The surface this nanobody covers is mostly helical, with a neighbouring loop at one edge. It mixes leucines, an isoleucine, a valine and a tyrosine with several acidic side chains and an arginine. The target is a DUF86 domain-containing protein from Bacillaceae, and the sequence here may be just one domain of it.

Target sequence: MKGITEKQRIFLTQYAGLLQEIDDAAQYAGECYIQGDEDIADRLLASVSTGLIPYNPENMTLTSIFIEDKEAMDQLQHHYSAVLTATQLTEEFTSTKEKMQFLHETFIPALHQWHLTVQKYNPNGGNQYAPH

Starting nanobody: QVQLQESGGGLVQAGGSLRLSCTASGRRVSRRNMGWFRQAPGKDREFVAAISGFGGTTDNAGSVKGRFTISRDNAKNTVYLQMNSLKPEDTAVYYCAATILWRARSPEEYDYWGQGTQVTVSS

Folding the sequences together gives this model.
Amino acid sequence: MKGITEKQRIFLTQYAGLLQEIDDAAQYAGECYIQGDEDIADRLLASVSTGLIPYNPENMTLTSIFIEDKEAMDQLQHHYSAVLTATQLTEEFTSTKEKMQFLHETFIPALHQWHLTVQKYNPNGGNQYAPH
Amino acid sequence: QVQLQESGGGLVQAGGSLRLSCTASGRRVSRRNMGWFRQAPGKDREFVAAISGFGGTTDNAGSVKGRFTISRDNAKNTVYLQMNSLKPEDTAVYYCAATILWRARSPEEYDYWGQGTQVTVSS
Repeated sequence: MKGITEKQRIFLTQYAGLLQEIDDAAQYAGECYIQGDEDIADRLLASVSTGLIPYNPENMTLTSIFIEDKEAMDQLQHHYSAVLTATQLTEEFTSTKEKMQFLHETFIPALHQWHLTVQKYNPNGGNQYAPH
Repeated sequence: QVQLQESGGGLVQAGGSLRLSCTASGRRVSRRNMGWFRQAPGKDREFVAAISGFGGTTDNAGSVKGRFTISRDNAKNTVYLQMNSLKPEDTAVYYCAATILWRARSPEEYDYWGQGTQVTVSS
């Protein structure tokens, strides 16, 4: 069991909500690519990814919580690498197919894995994501 | 591609309440981040509040925190600003705005604007 402070617990609650919002936005970006709305999808994904830049492996609050958990830090690094790529999506990829492949095979899976780890560190009762 | 129309402005006594509405129409309006800005005479347009198109997360300027509440009804494509405990300093033209950009607080980040509605708070 990880002993976290009340300040850290509040941060993790807010951060988990942020990660859920980003996940919803990423899913919607994928829908936009399918529907031919590439300009909306590109702007959305780049914008939400830019918002994630402060939550990097050197973030003081994240390291204060996770630095002793090598697996968690590796997951954060993997997630953050995808975030950086997404901020430069149109420079990294030229076709909609490449962007969708990156989104569904790299960005979303890394986000989901990291989001689960964040939730595990802030359980709300008897289940890690089911508060009582 | 997005049109915004505000309503609900008017004259109100200090300490009173008003609810502003902003109806949006156009492509993908339910997923747009929506914000309220205000402009008092002789001042720059300033951020008041915003609500996300994803999950409904809200962001409020410090000067209105605890007094103003932004909300949305996606079925009606409408965003509301409930303004309570109004002060003369709240007197301004209030503008609704929309953007795809996340957590936008500056006017330059918003793509679409309504025509504005006057709110006047008398002492």

Residues are numbered sequentially along each chain, so the nanobody's numbers follow no antibody scheme. All structures and binding effects here are computed estimates that only experiments could confirm.

In the starting model, the binder's CDR1 loop sits by the target's Tyr28 and Asp37. CDR2 lies over target Glu21 and the residues just beyond it, while CDR3 reaches Glu21 too and covers the stretch from Ile40 to Gly51. Each mutant is compared with the parent sequence, meaning the best design up to that point.

The first mutant combines Thr57Arg in CDR2 with Trp102Tyr and Asp111Gly in CDR3, and it is predicted to bind far worse. In the parent, Thr57 hydrogen bonds to the target's Glu21, and Asp111 forms a salt bridge with target Arg43. Trp102 rests against the target's Leu18, Glu21, Ile22, Ser47, Val48 and Gly51, with a hydrogen bond to Glu21 and a backbone hydrogen bond to Ser47. The mutant cannot be placed reliably on the target. A smaller ring, a missing charge or a bulkier residue at 57 could each be responsible, and this combination cannot separate them.

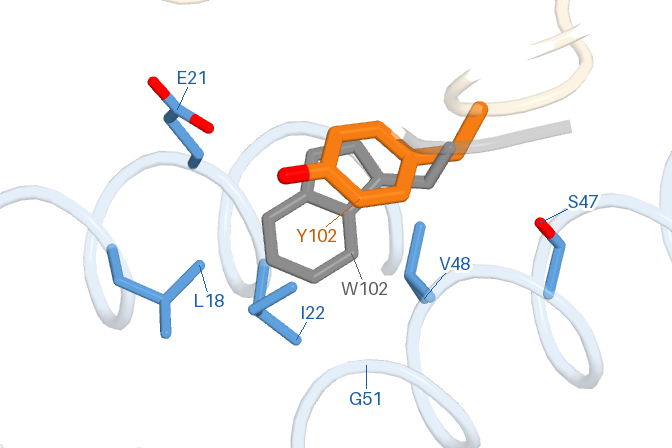
Trp102Tyr beside target Leu18, Glu21, Ile22, Ser47, Val48 and Gly51, with the old side chain in gray, the new one in orange and the target's residues in blue. Only one of the repeated predictions is pictured each time, with dashes for its possible hydrogen bonds; the text goes by what most predictions agree on, which may be fewer bonds.

Thr57Ser on its own is predicted to be helpful. Serine keeps the hydroxyl group and the hydrogen bond to target Glu21, giving up only a methyl group. The contact is the same, so the reason for the gain is unclear, though a smaller side chain may settle into the bond more easily. Ser57 joins the parent sequence.

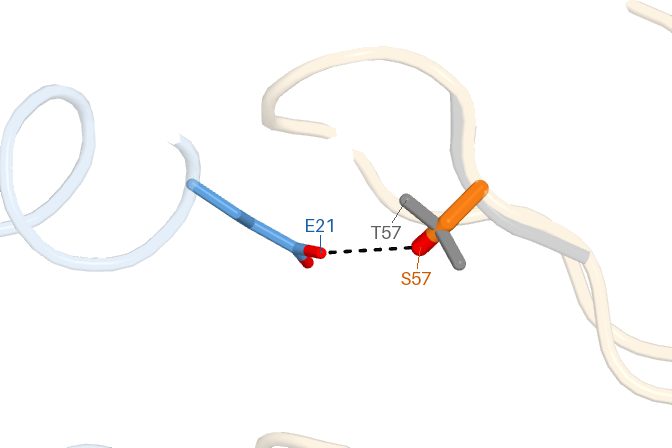
Thr57Ser next to the target's Glu21.

With Arg28Val in CDR1, the nanobody is predicted to bind better. The binder's arginine hydrogen bonds to the target's Tyr28, leans on that ring and on Cys32, and pairs with Asp37. Valine makes no lasting contact at all, so the contacts do not account for the improvement. One possibility is that holding a long, flexible arginine in place costs as much as its interactions return. Val28 is carried forward.

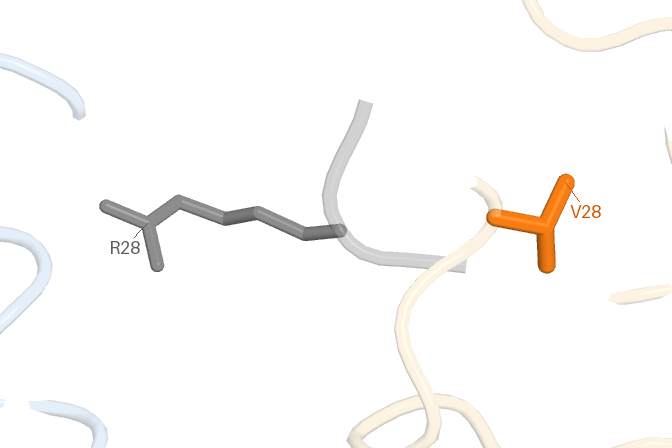
Arg28Val, with the old binder laid onto the new pose and no target residue near enough to draw.

Ile100Asp, in CDR3, is predicted to be very harmful. Isoleucine nestles against the target's Ile40, Arg43 and Leu44. Aspartate still touches Ile40 and gains a salt bridge to Arg43, but it no longer reaches Leu44. The likely lesson is that this spot needs a nonpolar side chain: a carboxylate sheds water at a high price beside hydrophobic residues, and the new charge pair apparently does not repay it. Ile100 stays.

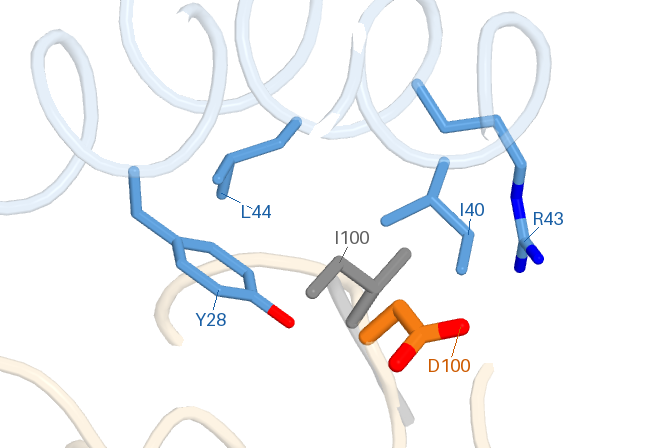
Ile100Asp among target Tyr28, Ile40, Arg43 and Leu44.

One position along, Leu101Val is predicted to improve binding. Leucine lies against the target's Arg43, whereas the shorter valine only grazes Arg43 and Ser47. Extra contact is therefore not the explanation. Valine branches close to the backbone and may steady the loop between Ile100 and Trp102, or it may simply leave them more room. It becomes part of the parent sequence.

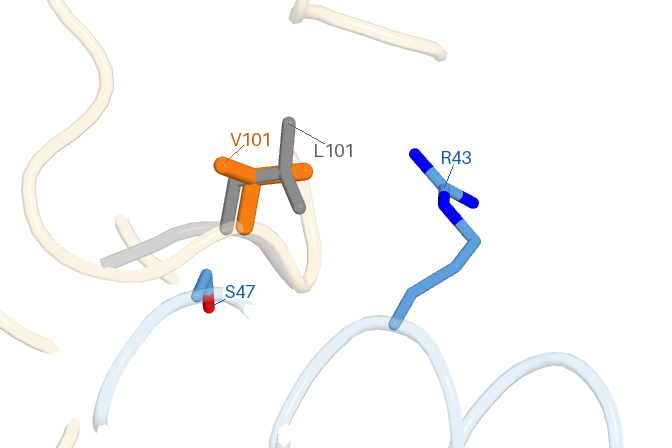
Leu101Val alongside the target's Arg43 and Ser47.

Ser106Arg, further along CDR3, is predicted to be harmless, with binding about the same. Neither residue holds a contact with the target, which probably explains why such a big change in size and charge matters so little. The parent keeps its serine.

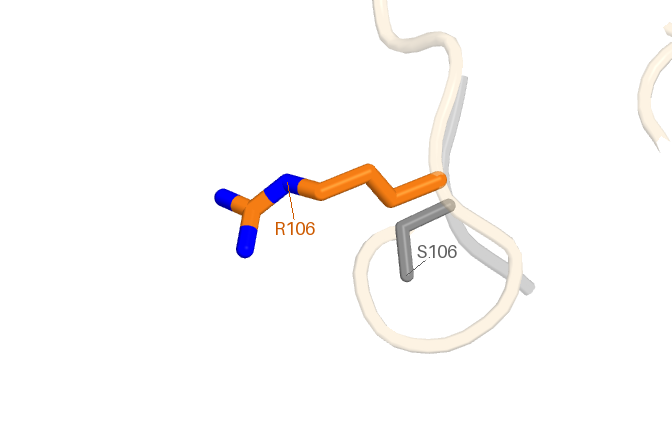
Ser106Arg, with no target residue close enough to appear.

Back in CDR2, the Ser57Tyr mutant is predicted to bind much worse. Serine's hydrogen bond to target Glu21 gives way to a model with no dependable binding position. Tyrosine also has a hydroxyl, but carries it at the far end of a large ring. Since serine and threonine both make the bond, the site seems to call for a hydroxyl close to the backbone, and Ser57 remains.

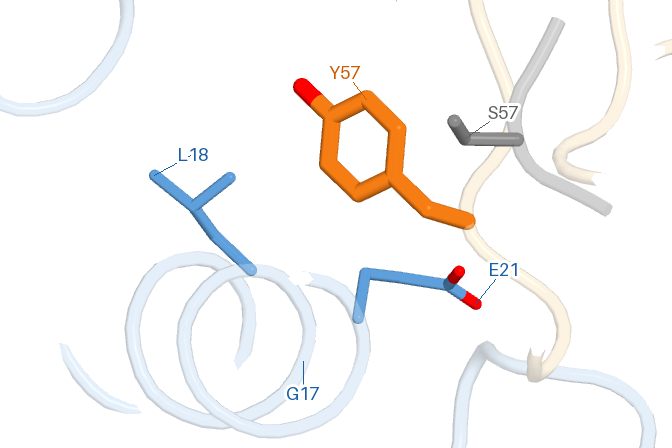
Ser57Tyr near target Gly17, Leu18 and Glu21.

Arg27Lys in CDR1 is predicted to leave binding essentially unchanged. Arginine forms a salt bridge with Asp37 in the target's loop, while lysine keeps the positive charge but finds no steady partner. That bridge appears to be worth little, as is common for charge pairs at the watery edge of an interface. With nothing gained, Arg27 is retained.

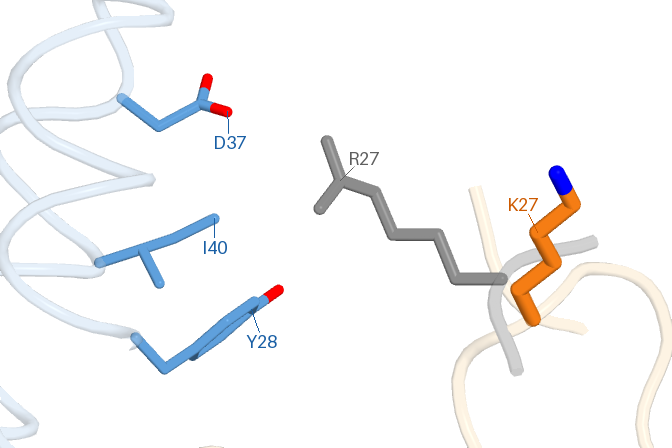
Arg27Lys with the target's Tyr28, Asp37 and Ile40.

For Phe54Arg in CDR2, the prediction is far worse binding. The phenylalanine ring sits on a patch formed by the target's Glu21, Asp24, Ala25, Tyr28 and Leu44. The acidic residues might seem to invite an arginine, yet the mutant has no well-defined place on the target. The patch probably rewards a flat, nonpolar ring over Ala25, Tyr28 and Leu44 more than it rewards an opposite charge. The parent keeps Phe54.

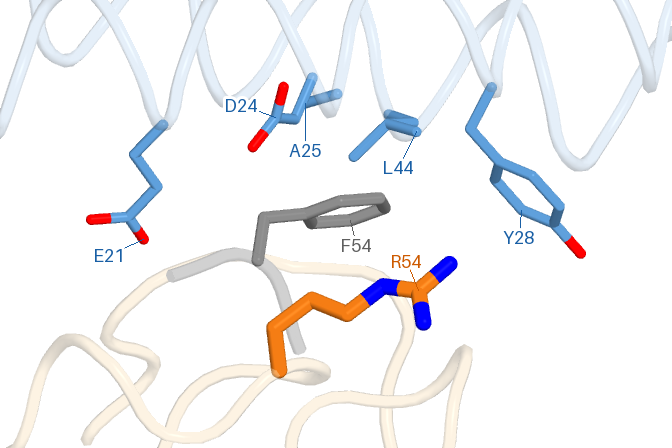
Phe54Arg laid onto the earlier design's pose, against target Glu21, Asp24, Ala25, Tyr28 and Leu44.

The next mutant brings together Val28Gly and Asn33Gln in CDR1 and Arg103Gly in CDR3, and the combination is predicted to be helpful. Gly28 just brushes the target's Tyr28, where valine had no regular contact, and position 33 stays out of contact either way. Removing Arg103 ends a salt bridge to target Glu21, and the binder's Arg32 also loses a hydrogen bond to target Tyr28.

These losses do not explain a gain. The glycines may let the loops relax, or Glu21 may be well enough served by its other partners, but no single edit can be credited. All three enter the parent sequence.

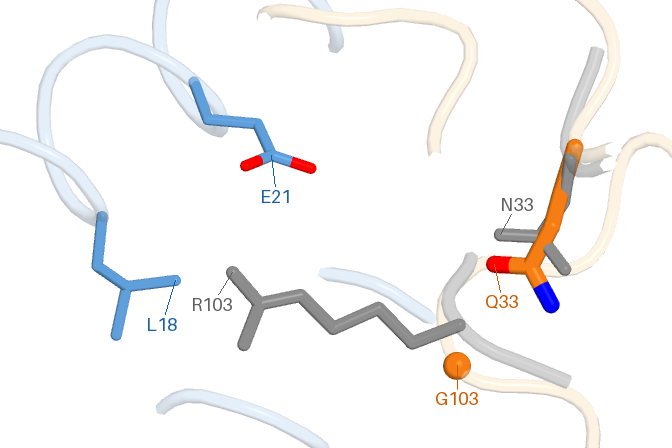
Arg103Gly and Asn33Gln, shown with the target's Leu18 and Glu21.

Ser52Ala in CDR2 is predicted to be harmful. Serine hydrogen bonds to target Glu21, and alanine, lacking the hydroxyl, makes only faint contact with it. Because that hydroxyl is the sole difference, the bond itself probably matters: a glutamate covered by a binder needs donors to replace the water it loses. Ser52 is kept.

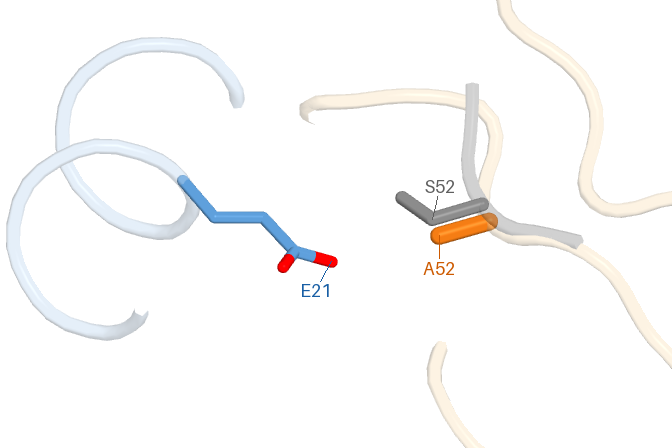
Ser52Ala beside the target's Glu21.

Val101Leu restores the starting residue and is predicted to bind worse. Leucine presses against the target's Arg43 and Ser47, which valine merely skims. This agrees with the earlier swap in the opposite direction, now in a different parent. More contact here does not mean better predicted binding, perhaps because leucine crowds the surface, so valine stays.

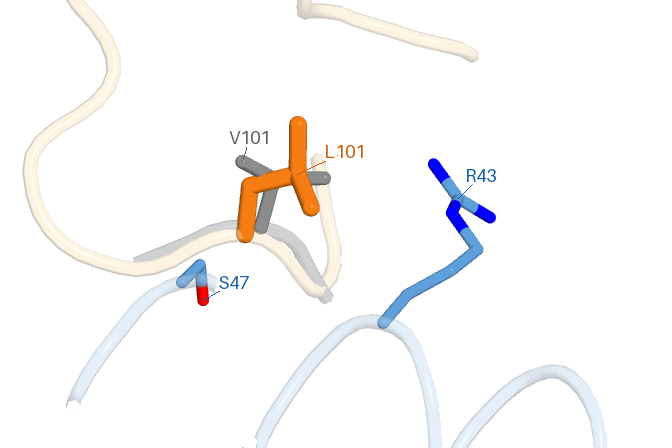
Val101Leu next to target Arg43 and Ser47.

In CDR1, Arg31Leu is predicted to be highly harmful. Arg31 lies against the ring of the target's Tyr28, and with leucine the model no longer settles on a binding position. Arginine's flat, positively charged tip can stack on an aromatic ring, an interaction that a purely hydrophobic side chain cannot copy. That may be what is lost, and the parent keeps Arg31.

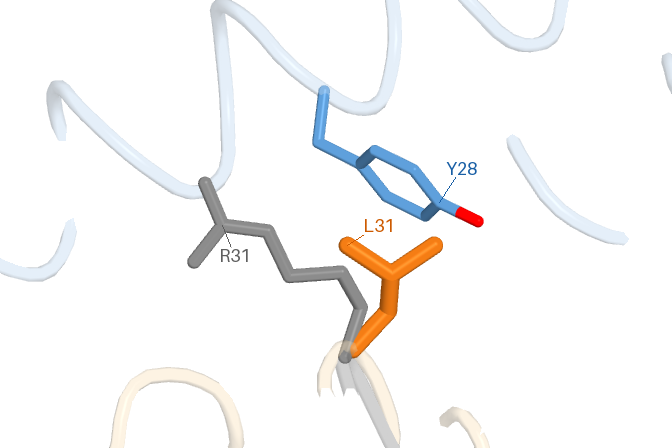
Arg31Leu laid onto the earlier design's pose, by the target's Tyr28.

A mutant with Ser52Thr and Phe54Tyr in CDR2, plus Val101Ile in CDR3, is predicted to bind far worse. In the parent, these positions supply a hydrogen bond to target Glu21, the ring on the patch around target Ala25, and a light touch on target Arg43 and Ser47. The mutant's placement is too uncertain to read new contacts from. Each edit adds just a methyl or a hydroxyl, which suggests a snug fit somewhere, although the fault cannot be assigned. None is kept.

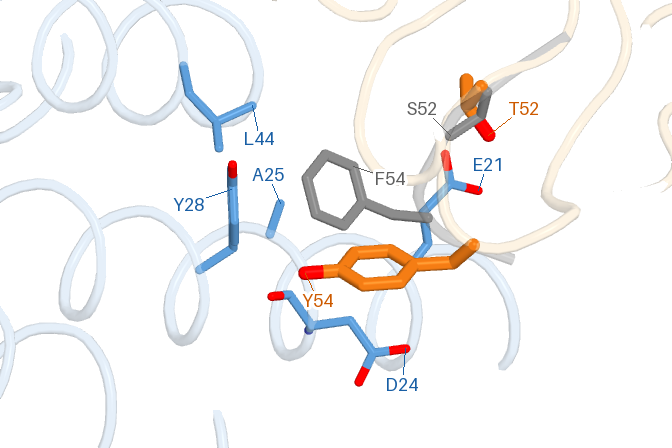
Phe54Tyr and Ser52Thr laid onto the earlier design's pose, with target Glu21, Asp24, Ala25, Tyr28 and Leu44.

Arg31Asp is predicted to weaken binding greatly. Arginine's contact with target Tyr28 is again replaced by an unreliable model of the complex. Aspartate is short and brings a negative charge toward a surface that already has acidic residues. Leucine fared badly without that charge, however, so the simpler inference is that both lack arginine's reach and positive, stackable tip. Arg31 remains.

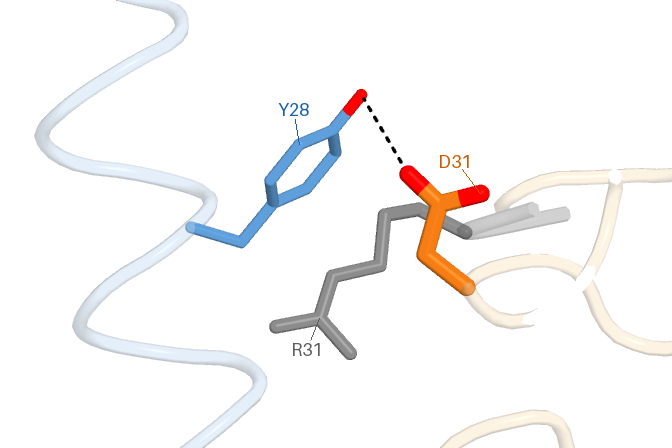
Arg31Asp near the target's Tyr28.

Asp111Tyr in CDR3 is also predicted to be very harmful. Aspartate pairs with the target's Arg43, a salt bridge tyrosine cannot form, and the mutant finds no convincing position on the target. The first mutant removed this charge too, though among other edits. The bridge probably helps anchor CDR3, but tyrosine's bulk could contribute to the loss. The parent keeps Asp111.

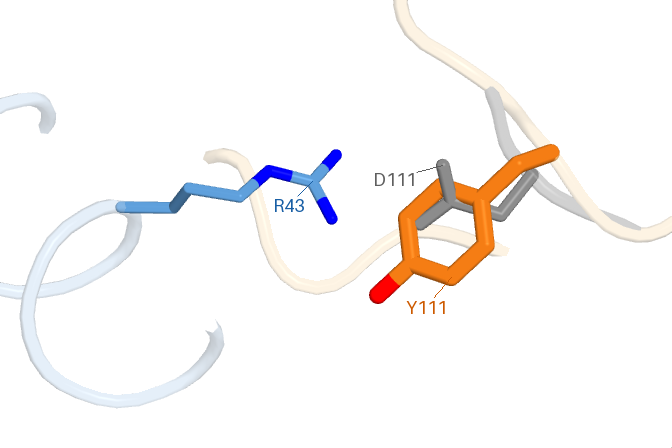
Asp111Tyr laid onto the earlier design's pose, beside target Arg43.

Phe54Leu is predicted to bind much worse. Phenylalanine spans the target's Glu21, Asp24, Ala25, Tyr28 and Leu44, while the leucine mutant yields no trustworthy arrangement. Being hydrophobic is evidently not enough. Taken with the arginine result, this suggests that the patch needs the breadth and flatness of the ring, and Phe54 stays.

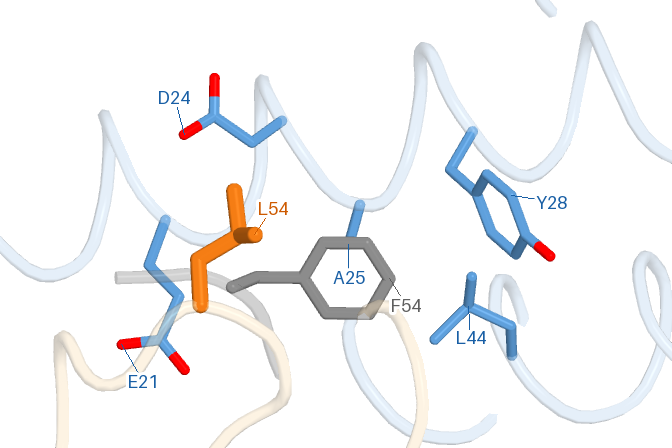
Phe54Leu laid onto the earlier design's pose, over target Glu21, Asp24, Ala25, Tyr28 and Leu44.

The best design overall is the parent sequence that emerged from the Val28Gly, Asn33Gln and Arg103Gly mutant. Relative to the start, it carries Arg28Gly, Asn33Gln, Thr57Ser, Leu101Val and Arg103Gly. It is predicted to bind far better than the starting nanobody, and its interface is modelled with confidence.

Final nanobody: QVQLQESGGGLVQAGGSLRLSCTASGRGVSRRQMGWFRQAPGKDREFVAAISGFGGSTDNAGSVKGRFTISRDNAKNTVYLQMNSLKPEDTAVYYCAATIVWGARSPEEYDYWGQGTQVTVSS

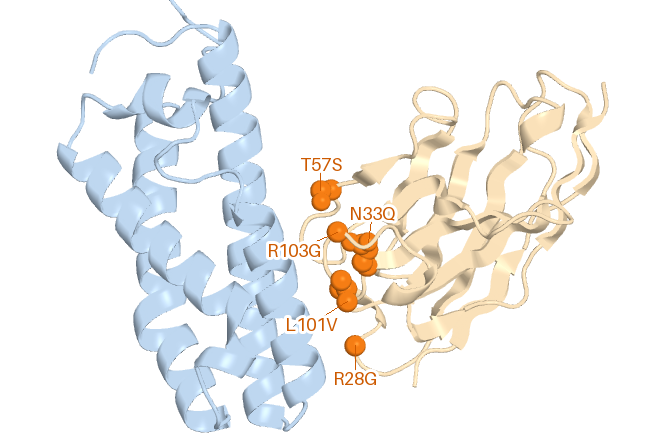
The whole final complex, with the target in pale blue, the binder in pale orange and the side chains that differ from the start as orange spheres.

Against this target, the predictions favor a nonpolar core with well-placed polar partners around it. The core is the binder's Phe54 on the patch around target Ala25, Ile100 against target Ile40 and Leu44, and Trp102 across target Leu18, Ser47 and Val48, although the tryptophan is never tested alone. The target's Glu21 is best served by short hydroxyl side chains at binder positions 52 and 57, alongside the hydrogen bond from Trp102. Arginine at binder position 31 suits the target's Tyr28, and aspartate at 111 suits its Arg43.

Elsewhere, the predictions lean toward smaller residues, with valine over leucine at binder position 101 and no arginine needed at 28 or 103. They argue against charge at 54 or 100, an aliphatic stand-in for Phe54, bulk at 57, and giving up Arg31, Asp111 or the hydroxyl of Ser52. They also give little reason to collect salt bridges for their own sake, since the bridges to the target's Asp37 appear dispensable and a new one to Arg43 does not make up for losing Ile100.